# Designing a minibinder for a DUF3024 protein

The target is a DUF3024 domain-containing protein from Desulfuromonadia.

Target sequence: MRRMSTVMELPELLKKRAEKLLFTFCQQAADDEFRPRHIRYRIEGLHINLYEVRRSAQNPEQHKQLPMAKLRYSPELNQWTLHHQNGEHWQLYLNITPTLELSKLFSAIQQDPLGFFWQE

Starting binder: QEEEEEEIAEFLERILRSNPGREARKAIRMAIQAIALMRLRRRAAETEDPEAKARFERRIRLYFEEN

Modelled complex:
Amino acid sequence: MRRMSTVMELPELLKKRAEKLLFTFCQQAADDEFRPRHIRYRIEGLHINLYEVRRSAQNPEQHKQLPMAKLRYSPELNQWTLHHQNGEHWQLYLNITPTLELSKLFSAIQQDPLGFFWQE
Amino acid sequence: QEEEEEEIAEFLERILRSNPGREARKAIRMAIQAIALMRLRRRAAETEDPEAKARFERRIRLYFEEN
């Protein structure tokens, strides 16, 4: 799986696996009976950026995308780290161990017991 | 030391759940993160396995990295 070259993009196989899991995560969040949430993602280099889509309070026919989480892949460690917003910067979420298992990170975002990802 | 840190974190989480004002919630979240960082630094210092130690130290470095 690992190559000795410097690559600024996710390996194709890892990207396809991530896209499959992202699709499932976004669908499950939208289908939640208690609190449906609308999530979009963008894969940029080694990062996955997650956004919550909300209606604008000032113009309900318009939508805004609120950055909520960033997942960063480390080729050296073959793992993902989860980051939350801190002002205009992203900061490592210390309450979960980095992992290759994206589903664990998605579950942490969804549960959000400390309120780091879902803003009010 | 570890028990005290755990008790403080649990206390802060309880306050956070009482829905204090926005600025208080922000300050409390940062305090919980500071405790988590202290625990991570301790693990890095106490771990003898060089590979495990390097992984803890990388997490500490990433915490302070600008994005």

All structures and effects described here come from computation, and none was measured experimentally.

## Round 1: N67D

With N67D at the binder's C-terminus, predicted binding is essentially unchanged. Asparagine only grazes target R72, H89 and W90, and aspartate only H89 and W90. So loose a contact probably gives the new charge little to act on. The starting binder remains the working design.

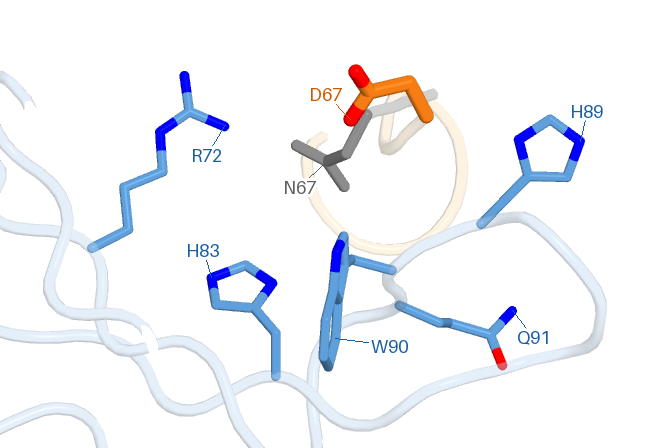
N67D near target R72, H89 and W90, with the old side chain gray, the new one orange and target residues blue. These views use one predicted model apiece and draw its polar contacts as dashes; the discussion ignores those that don't recur across predictions.

## Round 2: R29N

R29N, in binder helix 2, is predicted to impair binding severely. Arginine hydrogen-bonds to the backbone of target L114 and G115 and lies against G115 and F116. With asparagine, the complex cannot be modelled reliably. The shorter side chain probably cannot reach this target loop, and R29 stays.

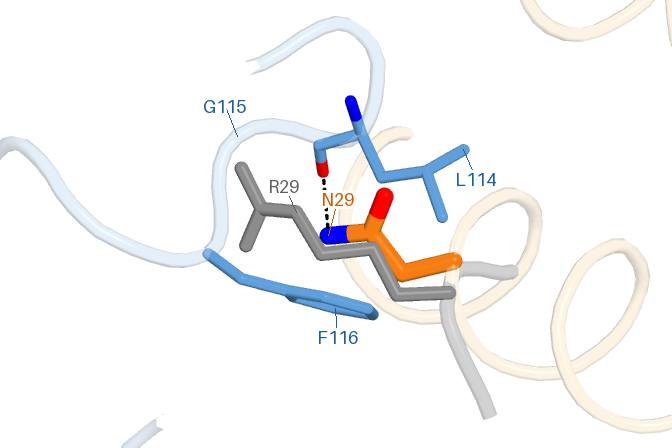
R29N beside target L114, G115 and F116.

## Round 3: L62F, E65R and N67M

Together, L62F, E65R and N67M rank far lower and yield no dependable binding geometry. In binder helix 3, L62 touches target L92 and E65 forms a salt bridge with target R72, while the terminal N67 contributes little contact. Phenylalanine may crowd the interface and arginine may repel R72, but these effects cannot be separated. None is kept.

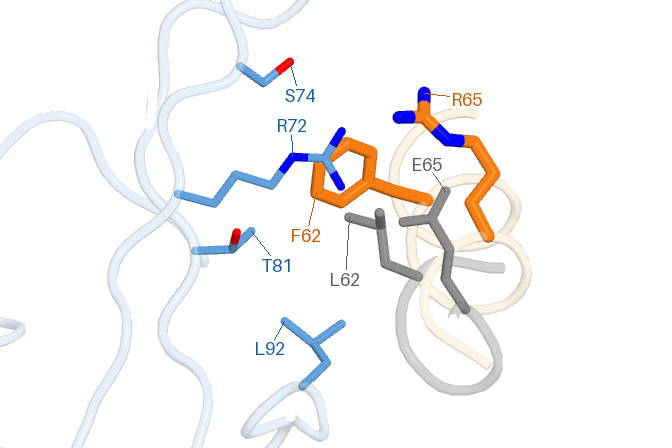
L62F and E65R with target R72, S74, T81 and L92.

## Round 4: L40E, L62E and Y63H

L40E, L62E and Y63H are jointly expected to reduce affinity sharply. Binder L40 brushes target L94, L62 meets L92, and Y63 covers Q91, L92 and L94. The variant has no reliable placement on the target. Putting charged and polar groups against these leucines is a plausible cause, and the set is discarded.

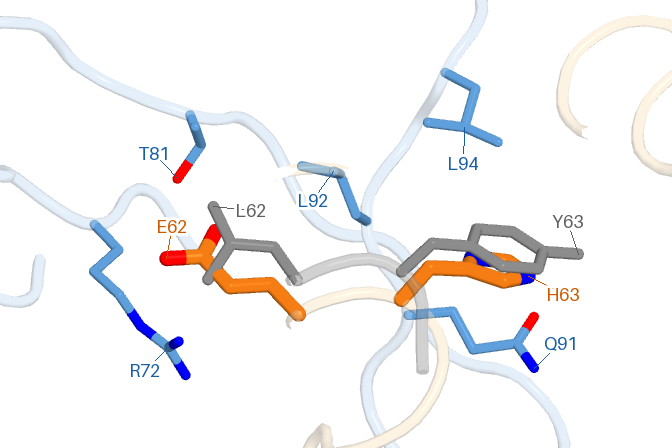
Y63H and L62E facing target Q91, L92 and L94.

## Round 5: R55Q

R55Q, in binder helix 3, is predicted to improve binding. Arginine hydrogen-bonds to target Q79, whereas glutamine rests against target L77. A shorter, neutral side chain may be easier to accommodate beside that leucine, although the contacts alone do not establish why it gains. R55Q enters the working design.

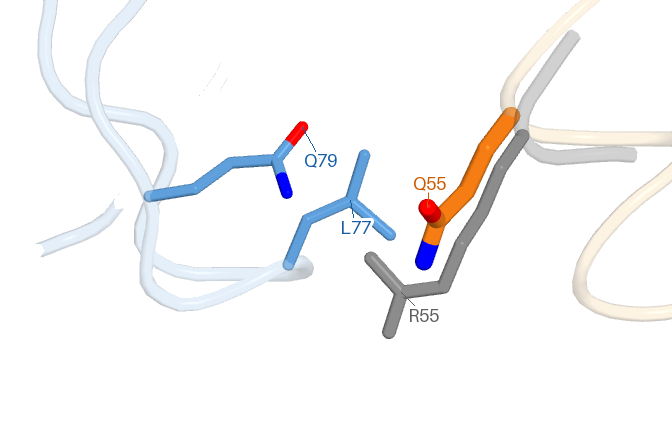
R55Q beside target L77 and Q79.

## Round 6: L40Y

L40Y is predicted to destabilize the complex greatly. This helix 2 leucine scarcely reaches target L94, and tyrosine makes fuller contact with it. The added contact does not explain the loss, though the bulky ring might disturb how the helices sit. L40 is retained.

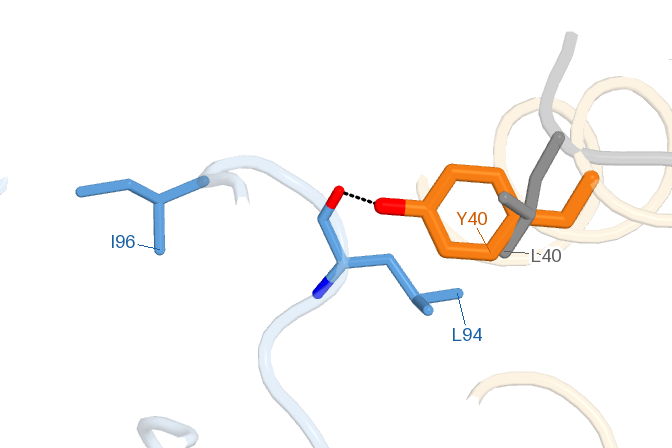
L40Y near target L94 and I96.

## Round 7: Q33L

Q33L, in binder helix 2, ranks lower. Glutamine and leucine both touch target F116, so the extra hydrophobicity brings no new partner. Meanwhile, binder N67 trades its backbone hydrogen bond to target W90, present in the working design, for simple contact. Leucine's branched shape may fit poorly here, and Q33 stays.

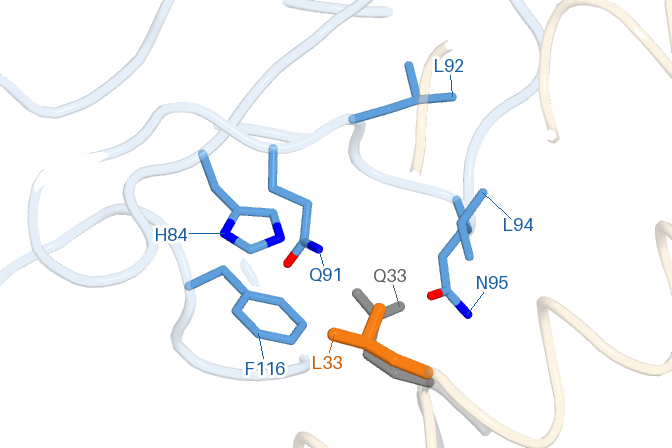
Q33L among target Q91, L92, L94 and F116.

## Round 8: R29N

When R29N is made in the design carrying Q55, predicted binding is greatly reduced. Here the binder's arginine lies along target L114 and F116 without the earlier hydrogen bonds, yet asparagine again leaves the binding geometry uncertain. This suggests that arginine's long hydrocarbon stem matters as well as its polar tip. R29 is kept.

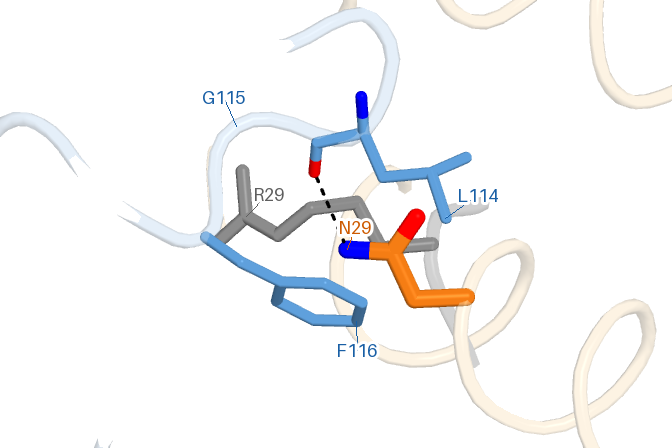
R29N next to target L114, G115 and F116.

## Round 9: Y63N

Y63N is expected to reduce affinity substantially. The binder's tyrosine covers target Q91 and L94, and its backbone hydrogen-bonds to Q91. Asparagine only skims Q91, L92 and L94, and binder N67 loses its backbone bond to target W90.

New polar links from binder Q33, E65 and E66, to target L92's backbone, R72 and H89 respectively, do not compensate. The large ring appears important, so Y63 stays.

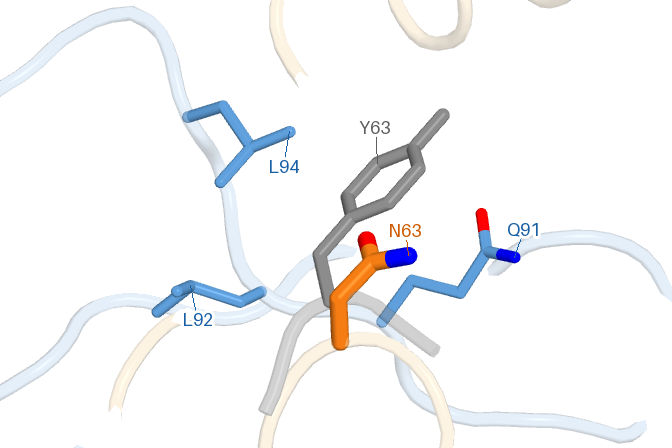
Y63N opposite target Q91, L92 and L94.

## Round 10: R29Y, R59N and N67H

The combination of R29Y, R59N and N67H ranks far lower, with no trustworthy model of the complex. Originally, binder R29 contacts target L114 and F116, R59 contacts P98, and N67 pairs its backbone with that of W90. The result agrees with the sensitivity of position 29, but the other replacements could also contribute. All are dropped.

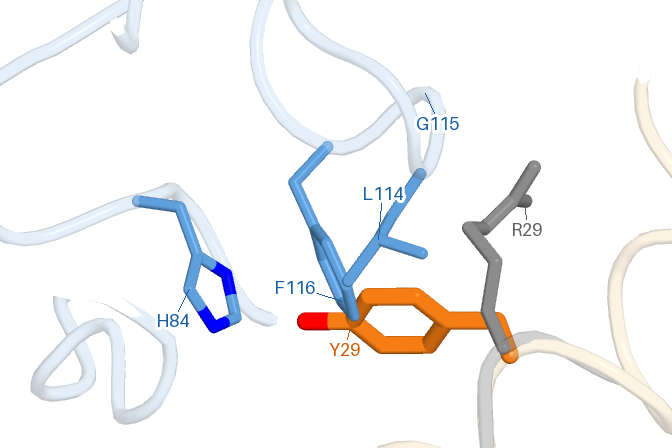
R29Y near target L114, G115 and F116, with the variant laid onto the earlier design's pose.

## Round 11: R58Y

R58Y, in binder helix 3, is expected to enhance affinity. Both side chains lean on target L77, but tyrosine offers a broad, rigid face that probably suits the leucine better. Binder E65 also regains its salt bridge with target R72. The working design now carries Q55 and Y58.

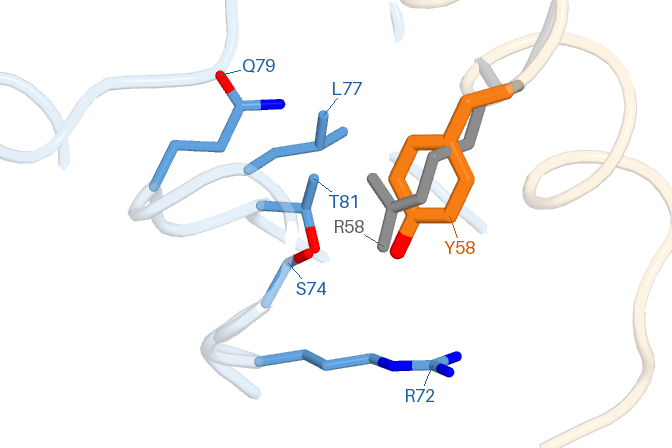
R58Y beside target S74, L77 and T81.

## Round 12: R59M

R59M leaves predicted binding about the same. The binder's arginine touches target L92 and P98, and methionine extends this to L94 and T97. Binder Y58, R61 and E66 also gain contacts with target S74, E76 and H83, respectively.

However, binder L62 leaves target L92, the E65 salt bridge breaks, and N67 loses its backbone bond to target W90. Gains and losses may cancel, and the working design is unchanged.

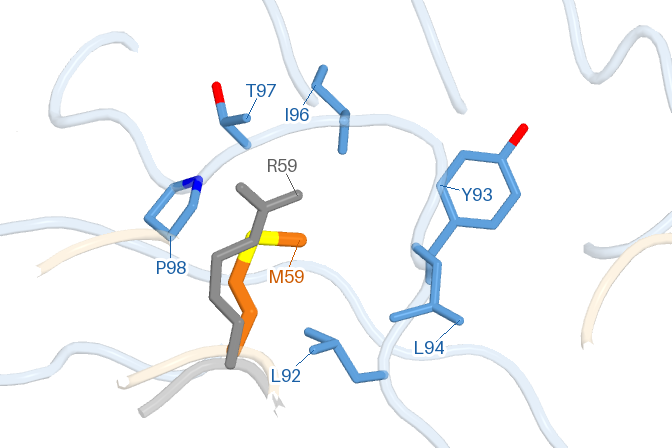
R59M among target L92, L94, T97 and P98.

## Round 13: Q33Y, Y63N and N67F

Q33Y, Y63N and N67F together are predicted to impair binding markedly. Binder position 33 switches from target F116 to H84, Q91 and L94, adding a hydrogen bond to the L92 backbone. F67 loses the backbone bond to target W90 but spreads across H47, K70, R72, H83 and W90.

Binder N63, however, hardly meets target L92 and L94, and binder L62 loses L92. Since Y63N alone is already costly, the new rings apparently cannot replace the missing one. The set is not adopted.

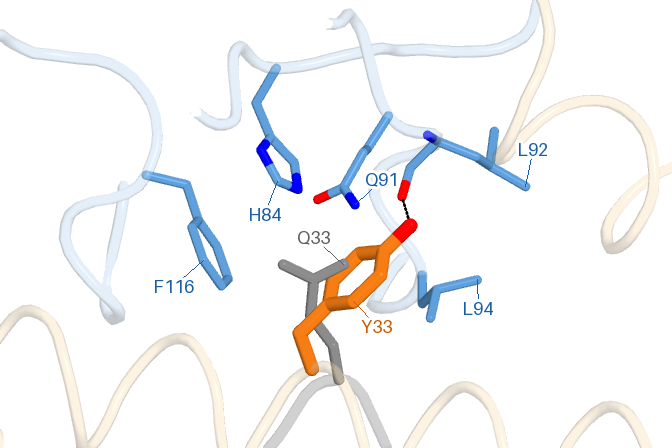
Q33Y with target H84, Q91, L92, L94 and F116.

## Round 14: I32Q, Q33N and E66R

With I32Q, Q33N and E66R, predicted binding is strongly reduced. Beforehand, binder I32 contacts target L114, Q33 contacts F116, and E66 contacts H89. Afterwards, no convincing arrangement emerges. Lost nonpolar contact on helix 2 or the charge reversal on helix 3 could be responsible, and none of the replacements is kept.

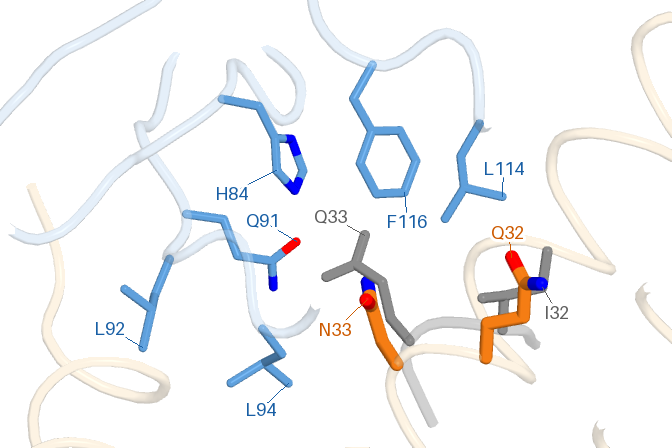
Q33N and I32Q near target L94, L114 and F116.

## Round 15: R59M, L62V and Y63F

Combining R59M, L62V and Y63F is predicted to stabilize the complex. Binder M59 again spans target L92, L94, T97 and P98. V62 keeps L92 but gives up leucine's contacts with target R72, T81 and H83, while F63 holds Q91 and L94 and releases L92.

Binder Q55 gains contact with target P98 and a hydrogen bond to its backbone, and Y58 bonds to target S74. Binder N67's backbone bond to target W90 disappears, so it seems dispensable. Because R59M alone is neutral, the gain presumably involves its trimmed neighbours, which may let the helix settle differently. All three are carried forward.

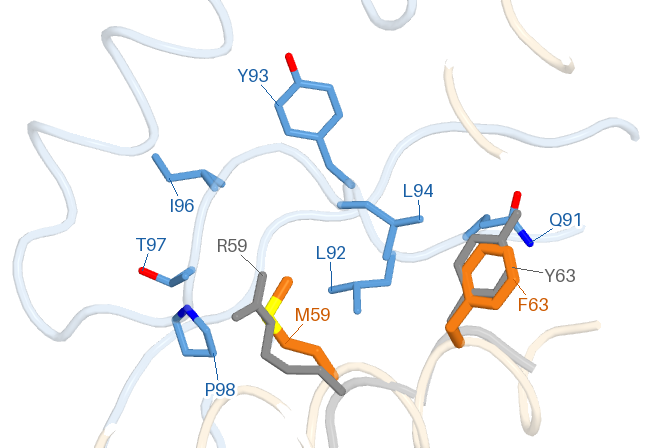
R59M and Y63F against target Q91, L92, L94, T97 and P98.

## Round 16: Q33M, E51L and N67Q

With Q33M, E51L and N67Q, predicted binding is improved. Binder position 33 exchanges a hydrogen bond to target Q91 for nonpolar contact with L94 and F116. Position 51, on helix 3, loses its faint contact with target Q79, and Q67 preserves asparagine's bond to Q91.

Binder E66 and the F63 backbone also bond to target Q91, and V62 reaches target R72. Flexible methionine bridging two hydrophobic residues is an attractive explanation, but its effect is not isolated. All three join the working design.

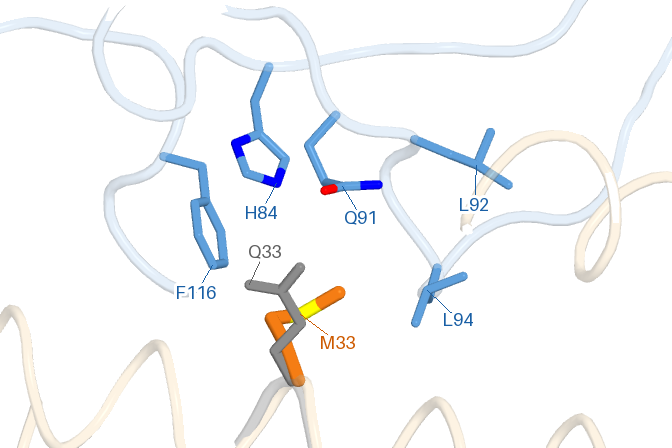
Q33M near target Q91, L94 and F116.

## Round 17: R22K, M33L and E65W

R22K, M33L and E65W together rank lower. On binder helix 2, K22 loses arginine's marginal contact with target E120, and L33 keeps target F116 but loses L94. W65 forfeits the salt bridge to target R72 without finding a steady partner.

Binder F56 gains target T97, but R29 loses G115 and V62 loses R72. Leucine at 33 again accompanies a decline, though the other replacements may share the cause. The working design stands.

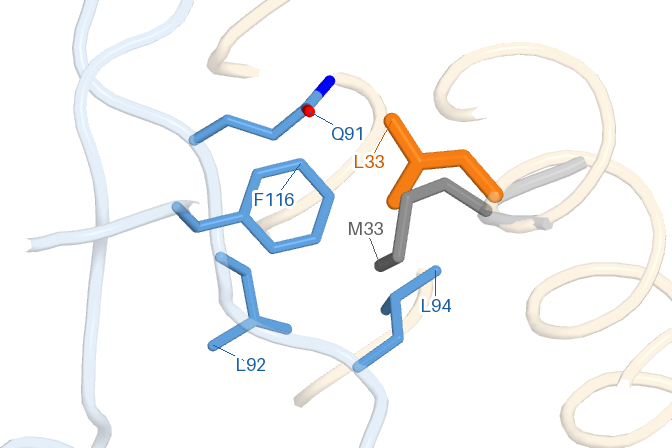
M33L beside target L94 and F116.

## What the target asks of a binder

The best design comes from round 16 and carries Q33M, E51L, R55Q, R58Y, R59M, L62V, Y63F and N67Q. It ranks far higher than the start, and its interface is predicted with confidence.

Final binder: QEEEEEEIAEFLERILRSNPGREARKAIRMAIMAIALMRLRRRAAETEDPLAKAQFEYMIRVFFEEQ

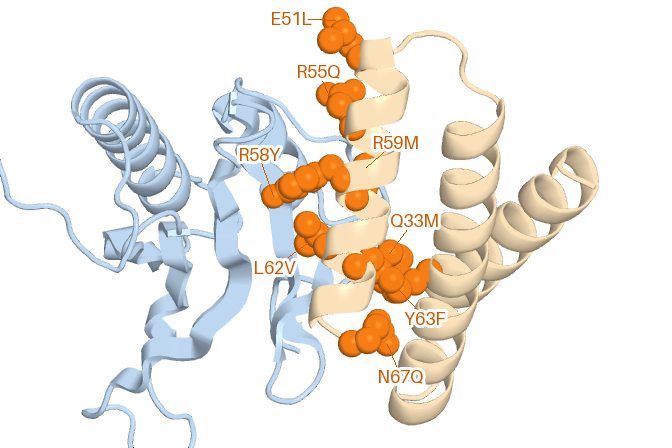
The final complex, with the target pale blue, the binder pale orange and side chains that differ from the start as orange spheres.

Around target L114 to F116, the predictions favor arginine at binder position 29, bonding to the loop backbone and, along with R25, pairing with target E120. Binder E13, L16 and I32 surround target L114.

Around target L92 and L94, they favor nonpolar side chains, above all an aromatic ring at binder position 63. Methionines at 33 and 59 and a compact valine at 62 fit here, although they are favored only in combinations.

Near target L77, the predictions prefer glutamine at binder position 55 and tyrosine at 58 over arginines. Polar partners complete the modelled interface: binder R61 meets target E76, E65 meets R72, and E66 and Q67 meet Q91.

The clearest replacements to avoid are asparagine at 29 or 63, tyrosine at 40 and, less severely, leucine at 33. Added contact alone is a poor guide, since the predictions appear to favor side chains whose length and shape match their site.